Scientist: A phenylalanine sits among leucines and a methionine on the helices of our target, a hydrolase from Veillonella. What does a binder need to fit there? We start from a minibinder of 71 residues.

Target sequence: MFHILDIDNTLFFTNDLNNKAYIFALSLLGLKALAPCKRITRTVVASWYPSLTNTEMTDIVQMKQTYVSENLHLISINEELYQLLQEVNENMVGLWTAADPSRIEKILDYNNITDYKHIRFSDKSQDDICLGIQEFCQVFDCEKDELCFYEDDRNVITYLQLQGVKVKEVVV

Starting binder: MESDATRRRRLRRAFLQLADRYIAHHGSPDNGLGIEFFQLWIRFQRNPDDDTAEKTLDKLEARVEELEDAS

The two are predicted to dock like this:
Amino acid sequence: MFHILDIDNTLFFTNDLNNKAYIFALSLLGLKALAPCKRITRTVVASWYPSLTNTEMTDIVQMKQTYVSENLHLISINEELYQLLQEVNENMVGLWTAADPSRIEKILDYNNITDYKHIRFSDKSQDDICLGIQEFCQVFDCEKDELCFYEDDRNVITYLQLQGVKVKEVVV
Amino acid sequence: MESDATRRRRLRRAFLQLADRYIAHHGSPDNGLGIEFFQLWIRFQRNPDDDTAEKTLDKLEARVEELEDAS
């Protein structure tokens, strides 16, 4: 069995730090989060404050990114999946994320996560799912029924299930 | 002798820690001081080797300490 792990809210629980970072950046401008939100994004901030210019939004996002990079110690690892990484041969482990490569590389480096054979950076759109499955089959020289995917995103889980692969849902 | 890279990291951390103290202390940011933090951050991003950054942080720290002492 080859294990393919998502990163955000699967291997690492990153929403709390992301939200704290946005709230920090907004607070410096006298702005607040206007509604409960599982994960604050640029689009969410724009919906709360449509009068923000592109320059102001870029500055907010830059400050959020810096806050995250300087506070990586606040990110919790999924202990069950971390135990899995310790028990399984690294040649049977892959990572797959829609997140920014620079941010992910910093998180992996901070936590000394080096024991995986391959990482794919792609958007996990419905069209991308088939390509990702094929890539991991090629990397592991295996059939898709030998893959097990770990995900928290309901749309991604649905896309994977439609392709007939094993998917384990990670509840945050 | 501190490298440019080490200095930039130290200043970034000092900025974030001081801004955290300001936000935690006030509950709601003072528009004047919060804007100064944001403007310093923007200047630092545009010129990370700015040799006045430490002096500016020292001034902001003194203002934060005044707020902490007043509560």
């Amino acid at each position: 069995m080859f294990h393919i792990l998502d990163i955000d809210n699967t291997l690492f629980f990153t929403n709390d730090l992301n939200n704290k970072a946005y709230i920090f950046a907004l607070s410096l401008l006298g702005l607040k989060a206007l509604a409960p939100c599982k994960r604050i994004t640029r689009t969410v901030v724009a919906s709360w404050y449509p009068s923000l210019t592109n320059t102001e939004m870029t500055d907010i996002v830059q400050m959020k990114q810096t806050y995250v990079s300087e506070n990586l110690h606040l990110i919790s690892i999924n202990e069950e999946l971390y135990q899995l990484l310790q028990e399984v041969n690294e040649n049977m482990v892959g990572l797959w994320t829609a997140a920014d490569p620079s941010r992910i590389e910093k998180i992996l480096d901070y936590n000394n996560i080096t024991d995986y054979k391959h990482i794919r950076f792609s958007d996990k759109s419905q069209d991308d799912i088939c390509l990702g499955i094929q890539e991991f089959c090629q990397v592991f020289d295996c059939e898709k029924d030998e893959l097990c995917f770990y995900e928290d995103d309901r749309n991604v889980i649905t896309y994977l299930q439609l392709q007939g692969v094993k998917v384990k849902e990670v509840v945050v | 002798m501190e490298s440019d890279a080490t200095r930039r990291r130290r200043l970034r951390r000092a900025f974030l820690q001081l801004a955290d103290r300001y936000i935690a202390h006030h509950g709601s940011p003072d528009n004047g001081l919060g804007i100064e933090f944001f403007q310093l951050w923007i200047r630092f991003q545009r010129n990370p080797d700015d040799d006045t950054a430490e002096k500016t942080l020292d001034k902001l720290e003194a203002r934060v300490e005044e707020l902490e002492d007043a509560s």

Colleague: That residue is the target's Phe24. The binder's first helix faces it and runs past target Thr66, Tyr67 and Glu70, while the second lies against target Leu28, Leu29, Asp59 and Met63. All structures and outcomes here are computed, so the verdicts reflect predicted interface quality and no measured affinity.

Scientist: What does Ala19Val, in the binder's first helix, do to the baseline?

Colleague: It is predicted to be damaging. The alanine rests against target Phe24, and with valine the binder cannot be placed reliably. A branched side chain may be too bulky so close to the ring.

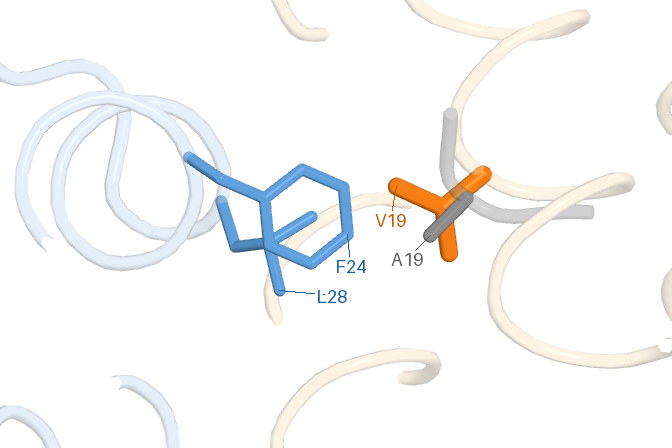
Ala19Val near target Phe24 and Leu28, with the old side chain gray, the new one orange and target residues blue. Here and below, any dashes link polar atoms that lie close in one sampled model; the text follows the consensus of the predictions, so the two can differ.

Scientist: And Leu16Ala, a turn earlier?

Colleague: This mutation is also predicted to be damaging. The leucine nestles among target Phe24, Thr66, Tyr67 and Glu70, whereas the alanine candidate has no dependable binding geometry. A methyl group probably leaves too much of that space empty.

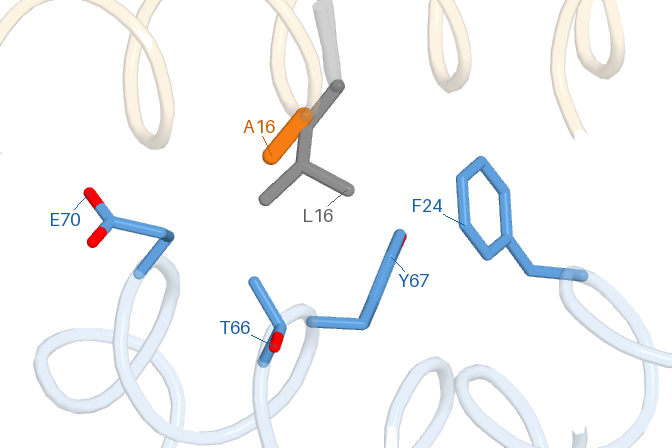
Leu16Ala with target Phe24, Thr66, Tyr67 and Glu70.

Scientist: How does Arg13His fare?

Colleague: The prediction is that it is damaging. The binder's arginine forms a salt bridge with target Glu70, and with histidine the placement becomes uncertain. Being shorter and mostly neutral, histidine is presumably a poor partner for that carboxylate.

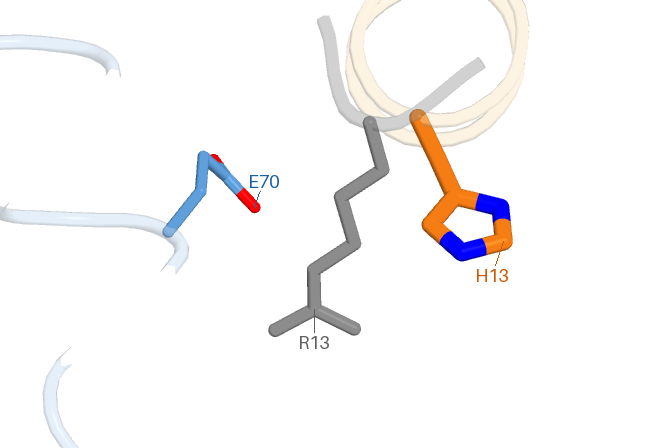
Arg13His beside target Glu70.

Scientist: What about Arg13Asn+Phe15Gly?

Colleague: Together they are predicted to be damaging, and no clear arrangement emerges. Asparagine lacks the charge that pairs with target Glu70, and glycine removes a ring that leans on target Met63. Either loss could be responsible, so we stay with the starting design.

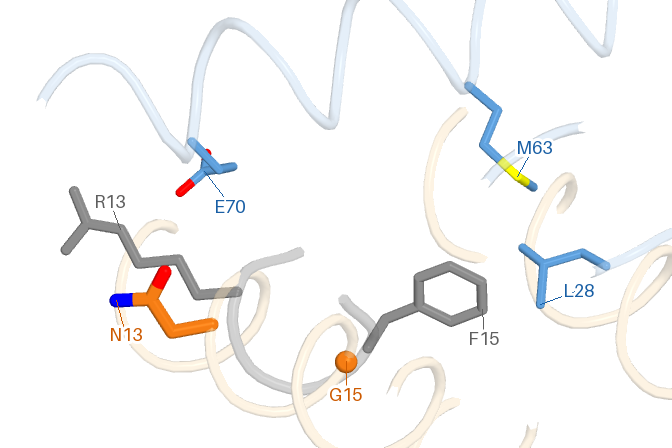
Arg13Asn+Phe15Gly with target Leu28, Met63 and Glu70.

Scientist: Suppose we change both helices with Leu16Pro+Phe38His.

Colleague: That candidate is predicted to be damaging. It gives up the leucine beside target Phe24 and a ring that contacts target Leu28, Leu29, Asp59, Ile60 and Met63, and the modelled complex is unreliable. Proline tends to break helices, and histidine is polar for such a greasy patch, but their effects cannot be separated.

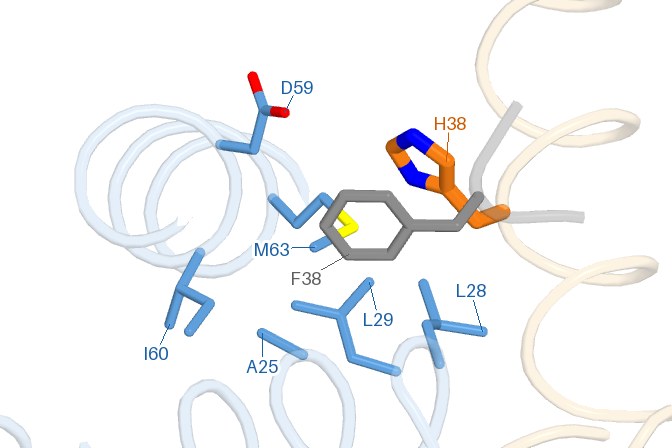
Phe38His among target Ala25, Leu28, Leu29, Asp59, Ile60 and Met63.

Scientist: What happens with Ile23Val?

Colleague: It is predicted to be tolerated, with little change. The isoleucine lies against target Phe24, Ser27 and Leu28, and valine offers similar chemistry with one carbon fewer. Its position on the target is uncertain, though, so I can't say those contacts survive. The baseline keeps isoleucine.

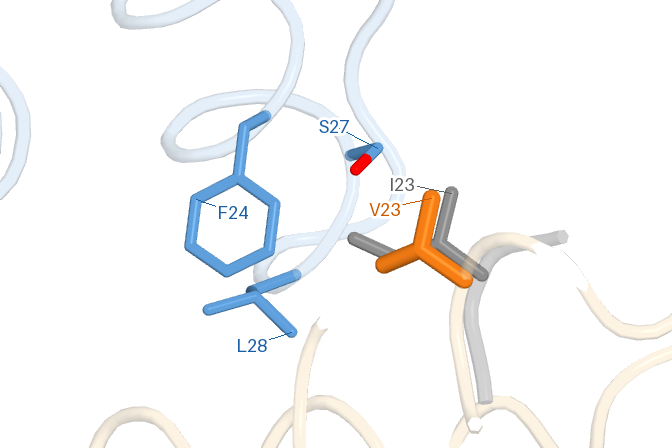
Ile23Val beside target Phe24, Ser27 and Leu28.

Scientist: And Asp20Glu+Phe38Val?

Colleague: The pair is predicted to be tolerated, about level with the baseline. The longer glutamate keeps the aspartate's contact with target Phe24 and reaches target Tyr67 to make a hydrogen bond. Valine retains only target Leu29 from the phenylalanine's broad patch. A gain on one helix may offset a loss on the other, and neither mutation is kept.

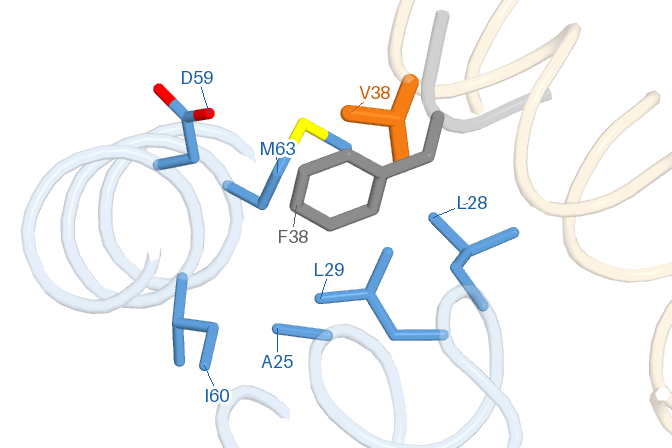
Phe38Val with target Ala25, Leu28, Leu29, Asp59, Ile60 and Met63.

Scientist: Where does Arg12Ile+Gln45Met leave us?

Colleague: This combination is predicted to be advantageous, and it becomes the baseline. Isoleucine meets target Thr66 and Glu70, as the arginine does. In the second helix, glutamine only grazes target Gln62 and Thr66, while methionine settles against that Gln62. Elsewhere, binder Ile35 gains a backbone-to-backbone hydrogen bond with target Leu28, and binder Arg46 a salt bridge with target Asp59.

Nonpolar side chains can cover the carbon-rich parts of polar residues, which may help seat the binder. I can't credit either mutation alone.

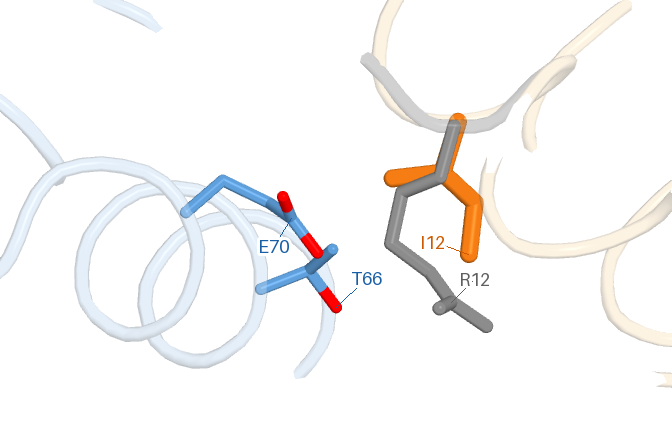
Arg12Ile against target Thr66 and Glu70.

Scientist: On that baseline, what does Leu16Phe do?

Colleague: It is predicted to be advantageous, so we carry it forward. Leucine here touches target Phe24, Tyr67 and Glu70, and phenylalanine holds on to those while adding target Met63 and Thr66. The larger ring seems to fill the space better and suit its aromatic neighbours, which fits the poor showing of alanine at this position.

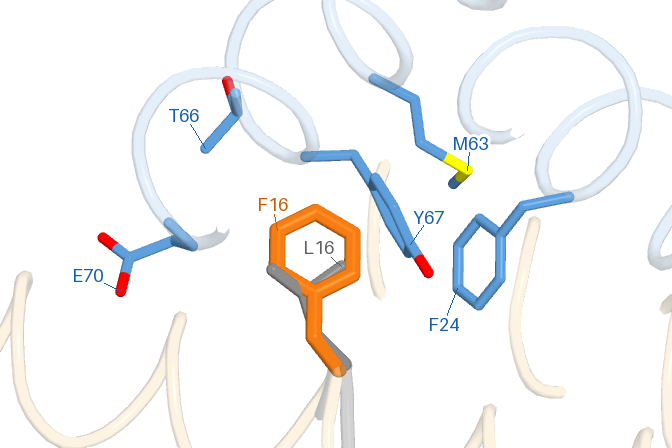
Leu16Phe among target Phe24, Met63, Thr66, Tyr67 and Glu70.

Scientist: What about Gly34Ser, in the binder's second helix?

Colleague: That is predicted to be strongly damaging. Glycine and serine both just brush target Leu28, but the surroundings change. Binder Ile35 loses its backbone hydrogen bond to that leucine, and binder Phe38 loses contact with target Ile60. Glycine may permit a close approach or a backbone shape that even a small side chain disturbs.

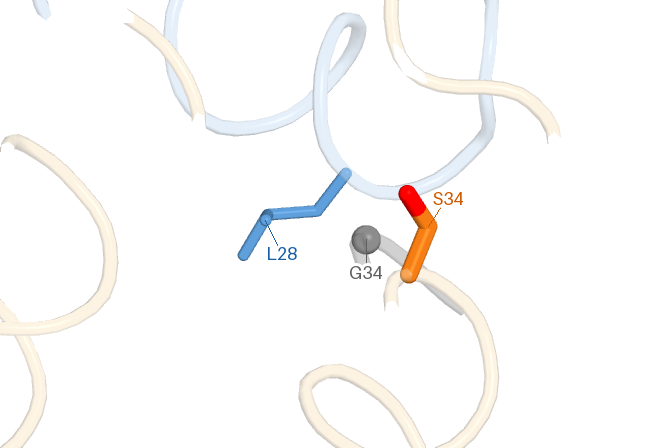
Gly34Ser next to target Leu28.

Scientist: How does Ile35Val+Phe38Ile come out?

Colleague: It is predicted to be severely damaging, with no trustworthy placement of the binder. In the baseline, Ile35 bonds through its backbone to target Leu28, and Phe38 covers target Leu29, Asp59, Ile60 and Met63. Losing the ring is a plausible factor, yet valine at binder position 38 is tolerated alongside Asp20Glu on the starting design. The partner mutation or the different baseline may matter, and the contacts don't settle it.

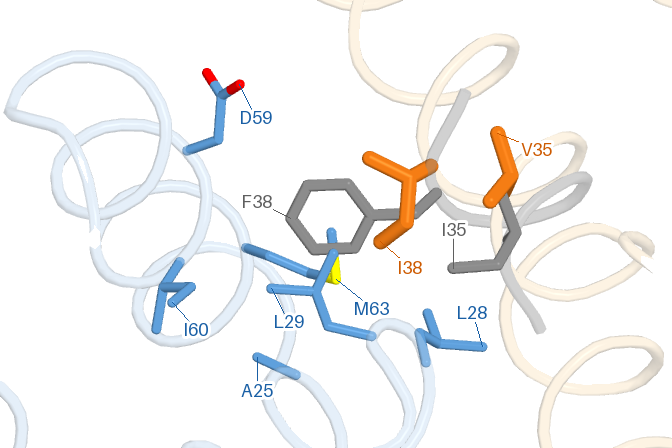
Ile35Val+Phe38Ile with target Ala25, Leu28, Leu29, Asp59, Ile60 and Met63.

Scientist: And Arg46Met, further along that helix?

Colleague: The mutation is predicted to be damaging. Arginine pairs with target Asp59, while the uncharged methionine finds no lasting contact with the target. The lost salt bridge is the likely cause, and the arginine stays.

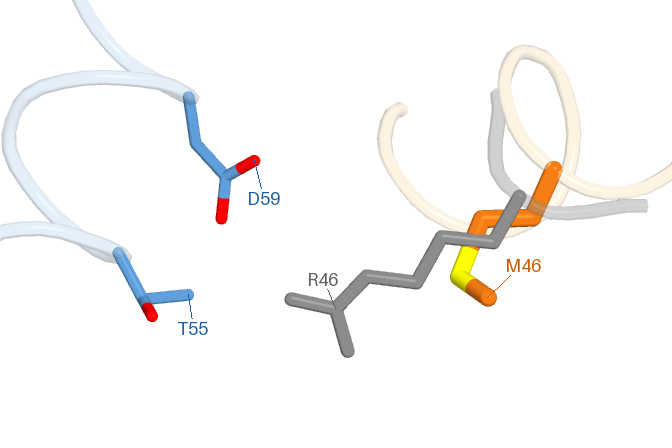
Arg46Met near target Thr55 and Asp59.

Scientist: What do you make of Ala19Gly+Ile35Arg?

Colleague: The two are predicted to be advantageous and both join the baseline. Glycine only skims target Phe24, where alanine rests on it. Arginine preserves the isoleucine's hydrogen bond to target Leu28, which uses backbone atoms. Meanwhile, binder Asp20 gains contact with target Tyr67 and binder Trp41 a hydrogen bond to target Gln62, although binder Arg46 loses its salt bridge with target Asp59.

Extra room beside the target's Phe24 may let the helices reseat, which would fit the result with valine at binder position 19. The arginine could equally contribute.

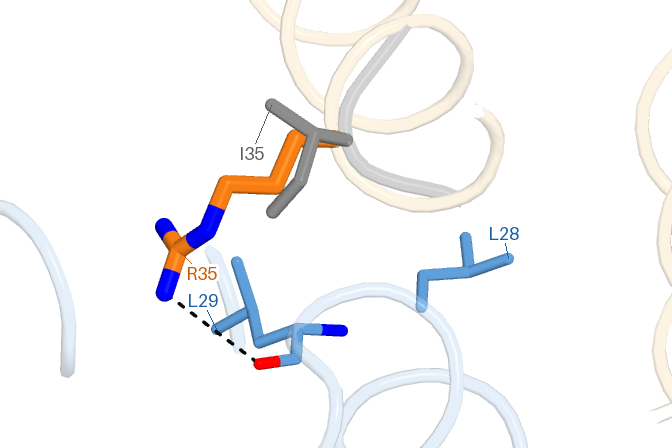
Ile35Arg beside target Leu28 and Leu29.

Scientist: What is the verdict on Asp30Pro+Ile42Met?

Colleague: This candidate is predicted to be damaging. Binder position 30 is in the loop, where neither residue holds a stable contact with the target, and methionine in the second helix touches target Asp59 just as isoleucine does. The losses are indirect: binder Asp20 slips off target Tyr67, and binder Trp41 no longer lies against target Gln62. Proline might reshape the loop, or methionine might nudge the helix.

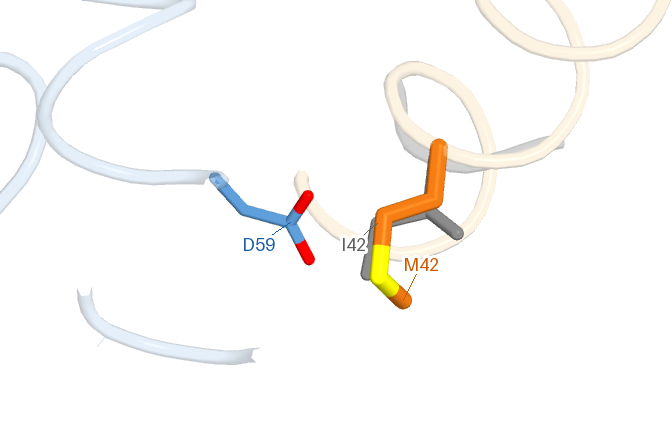
Ile42Met against target Asp59.

Scientist: And Trp41Leu+Ile42Met?

Colleague: They are predicted to be tolerated, leaving things much the same. The tryptophan hydrogen bonds to target Gln62 and also covers target Met63 and Thr66, whereas leucine contacts target Phe24 and Met63. Methionine extends from target Asp59 to Gln62 and Met63.

Binder Arg35, Phe38 and Met45 gain contacts with target Leu29, Ala25 and Met63, respectively, but binder Phe15 loses target Phe24, Leu28 and Met63. It looks like an even trade, and the baseline is unchanged.

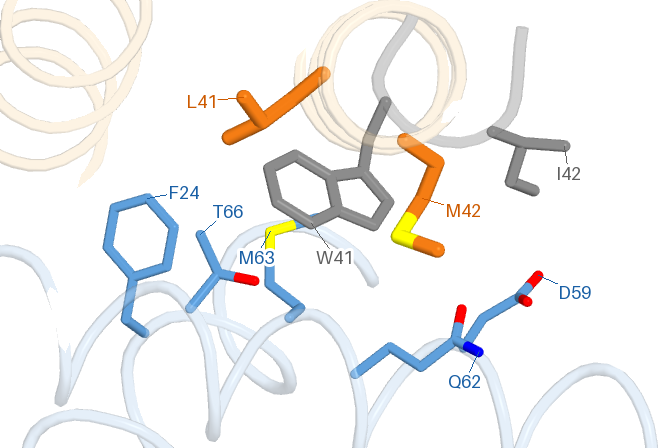
Trp41Leu+Ile42Met with target Phe24, Asp59, Gln62, Met63 and Thr66.

Scientist: Which design comes out best overall?

Colleague: The one carrying Arg12Ile+Leu16Phe+Ala19Gly+Ile35Arg+Gln45Met. It is predicted to be far better than the start, and its interface is modelled with confidence.

Final binder: MESDATRRRRLIRAFFQLGDRYIAHHGSPDNGLGREFFQLWIRFMRNPDDDTAEKTLDKLEARVEELEDAS

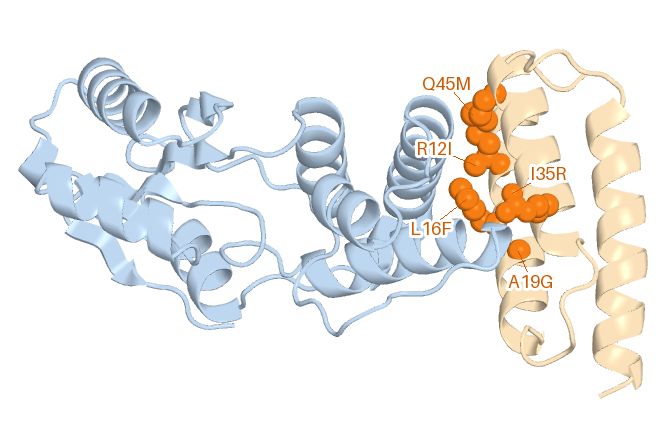
The whole final complex, with the target pale blue, the binder pale orange and side chains that differ from the start as orange spheres.

Scientist: So what does this target want from a binder?

Colleague: The predictions favor broad nonpolar coverage around the target's Phe24, Leu28 and Met63. The clearest preference is a large aromatic at binder position 16, supported by binder Phe15, Tyr22, Ile23, Phe37, Phe38 and Trp41, though the last two can be replaced in some combinations. Nonpolar residues at binder positions 12 and 45 are favored as a pair.

At the edges, the predictions favor binder Arg13 opposite target Glu70. The best design also has hydrogen bonds from binder Asp20 to target Tyr67, from binder Trp41 to target Gln62, and between the backbones of binder Arg35 and target Leu28. Arginine is preferred to methionine at binder position 46, although its salt bridge does not persist.

Where the binder comes close, the predictions favor small residues: glycine at its position 34, and glycine or alanine at 19. They argue against adding bulk at either spot, shrinking the side chain at binder position 16, or removing the positive charge facing the target's Glu70.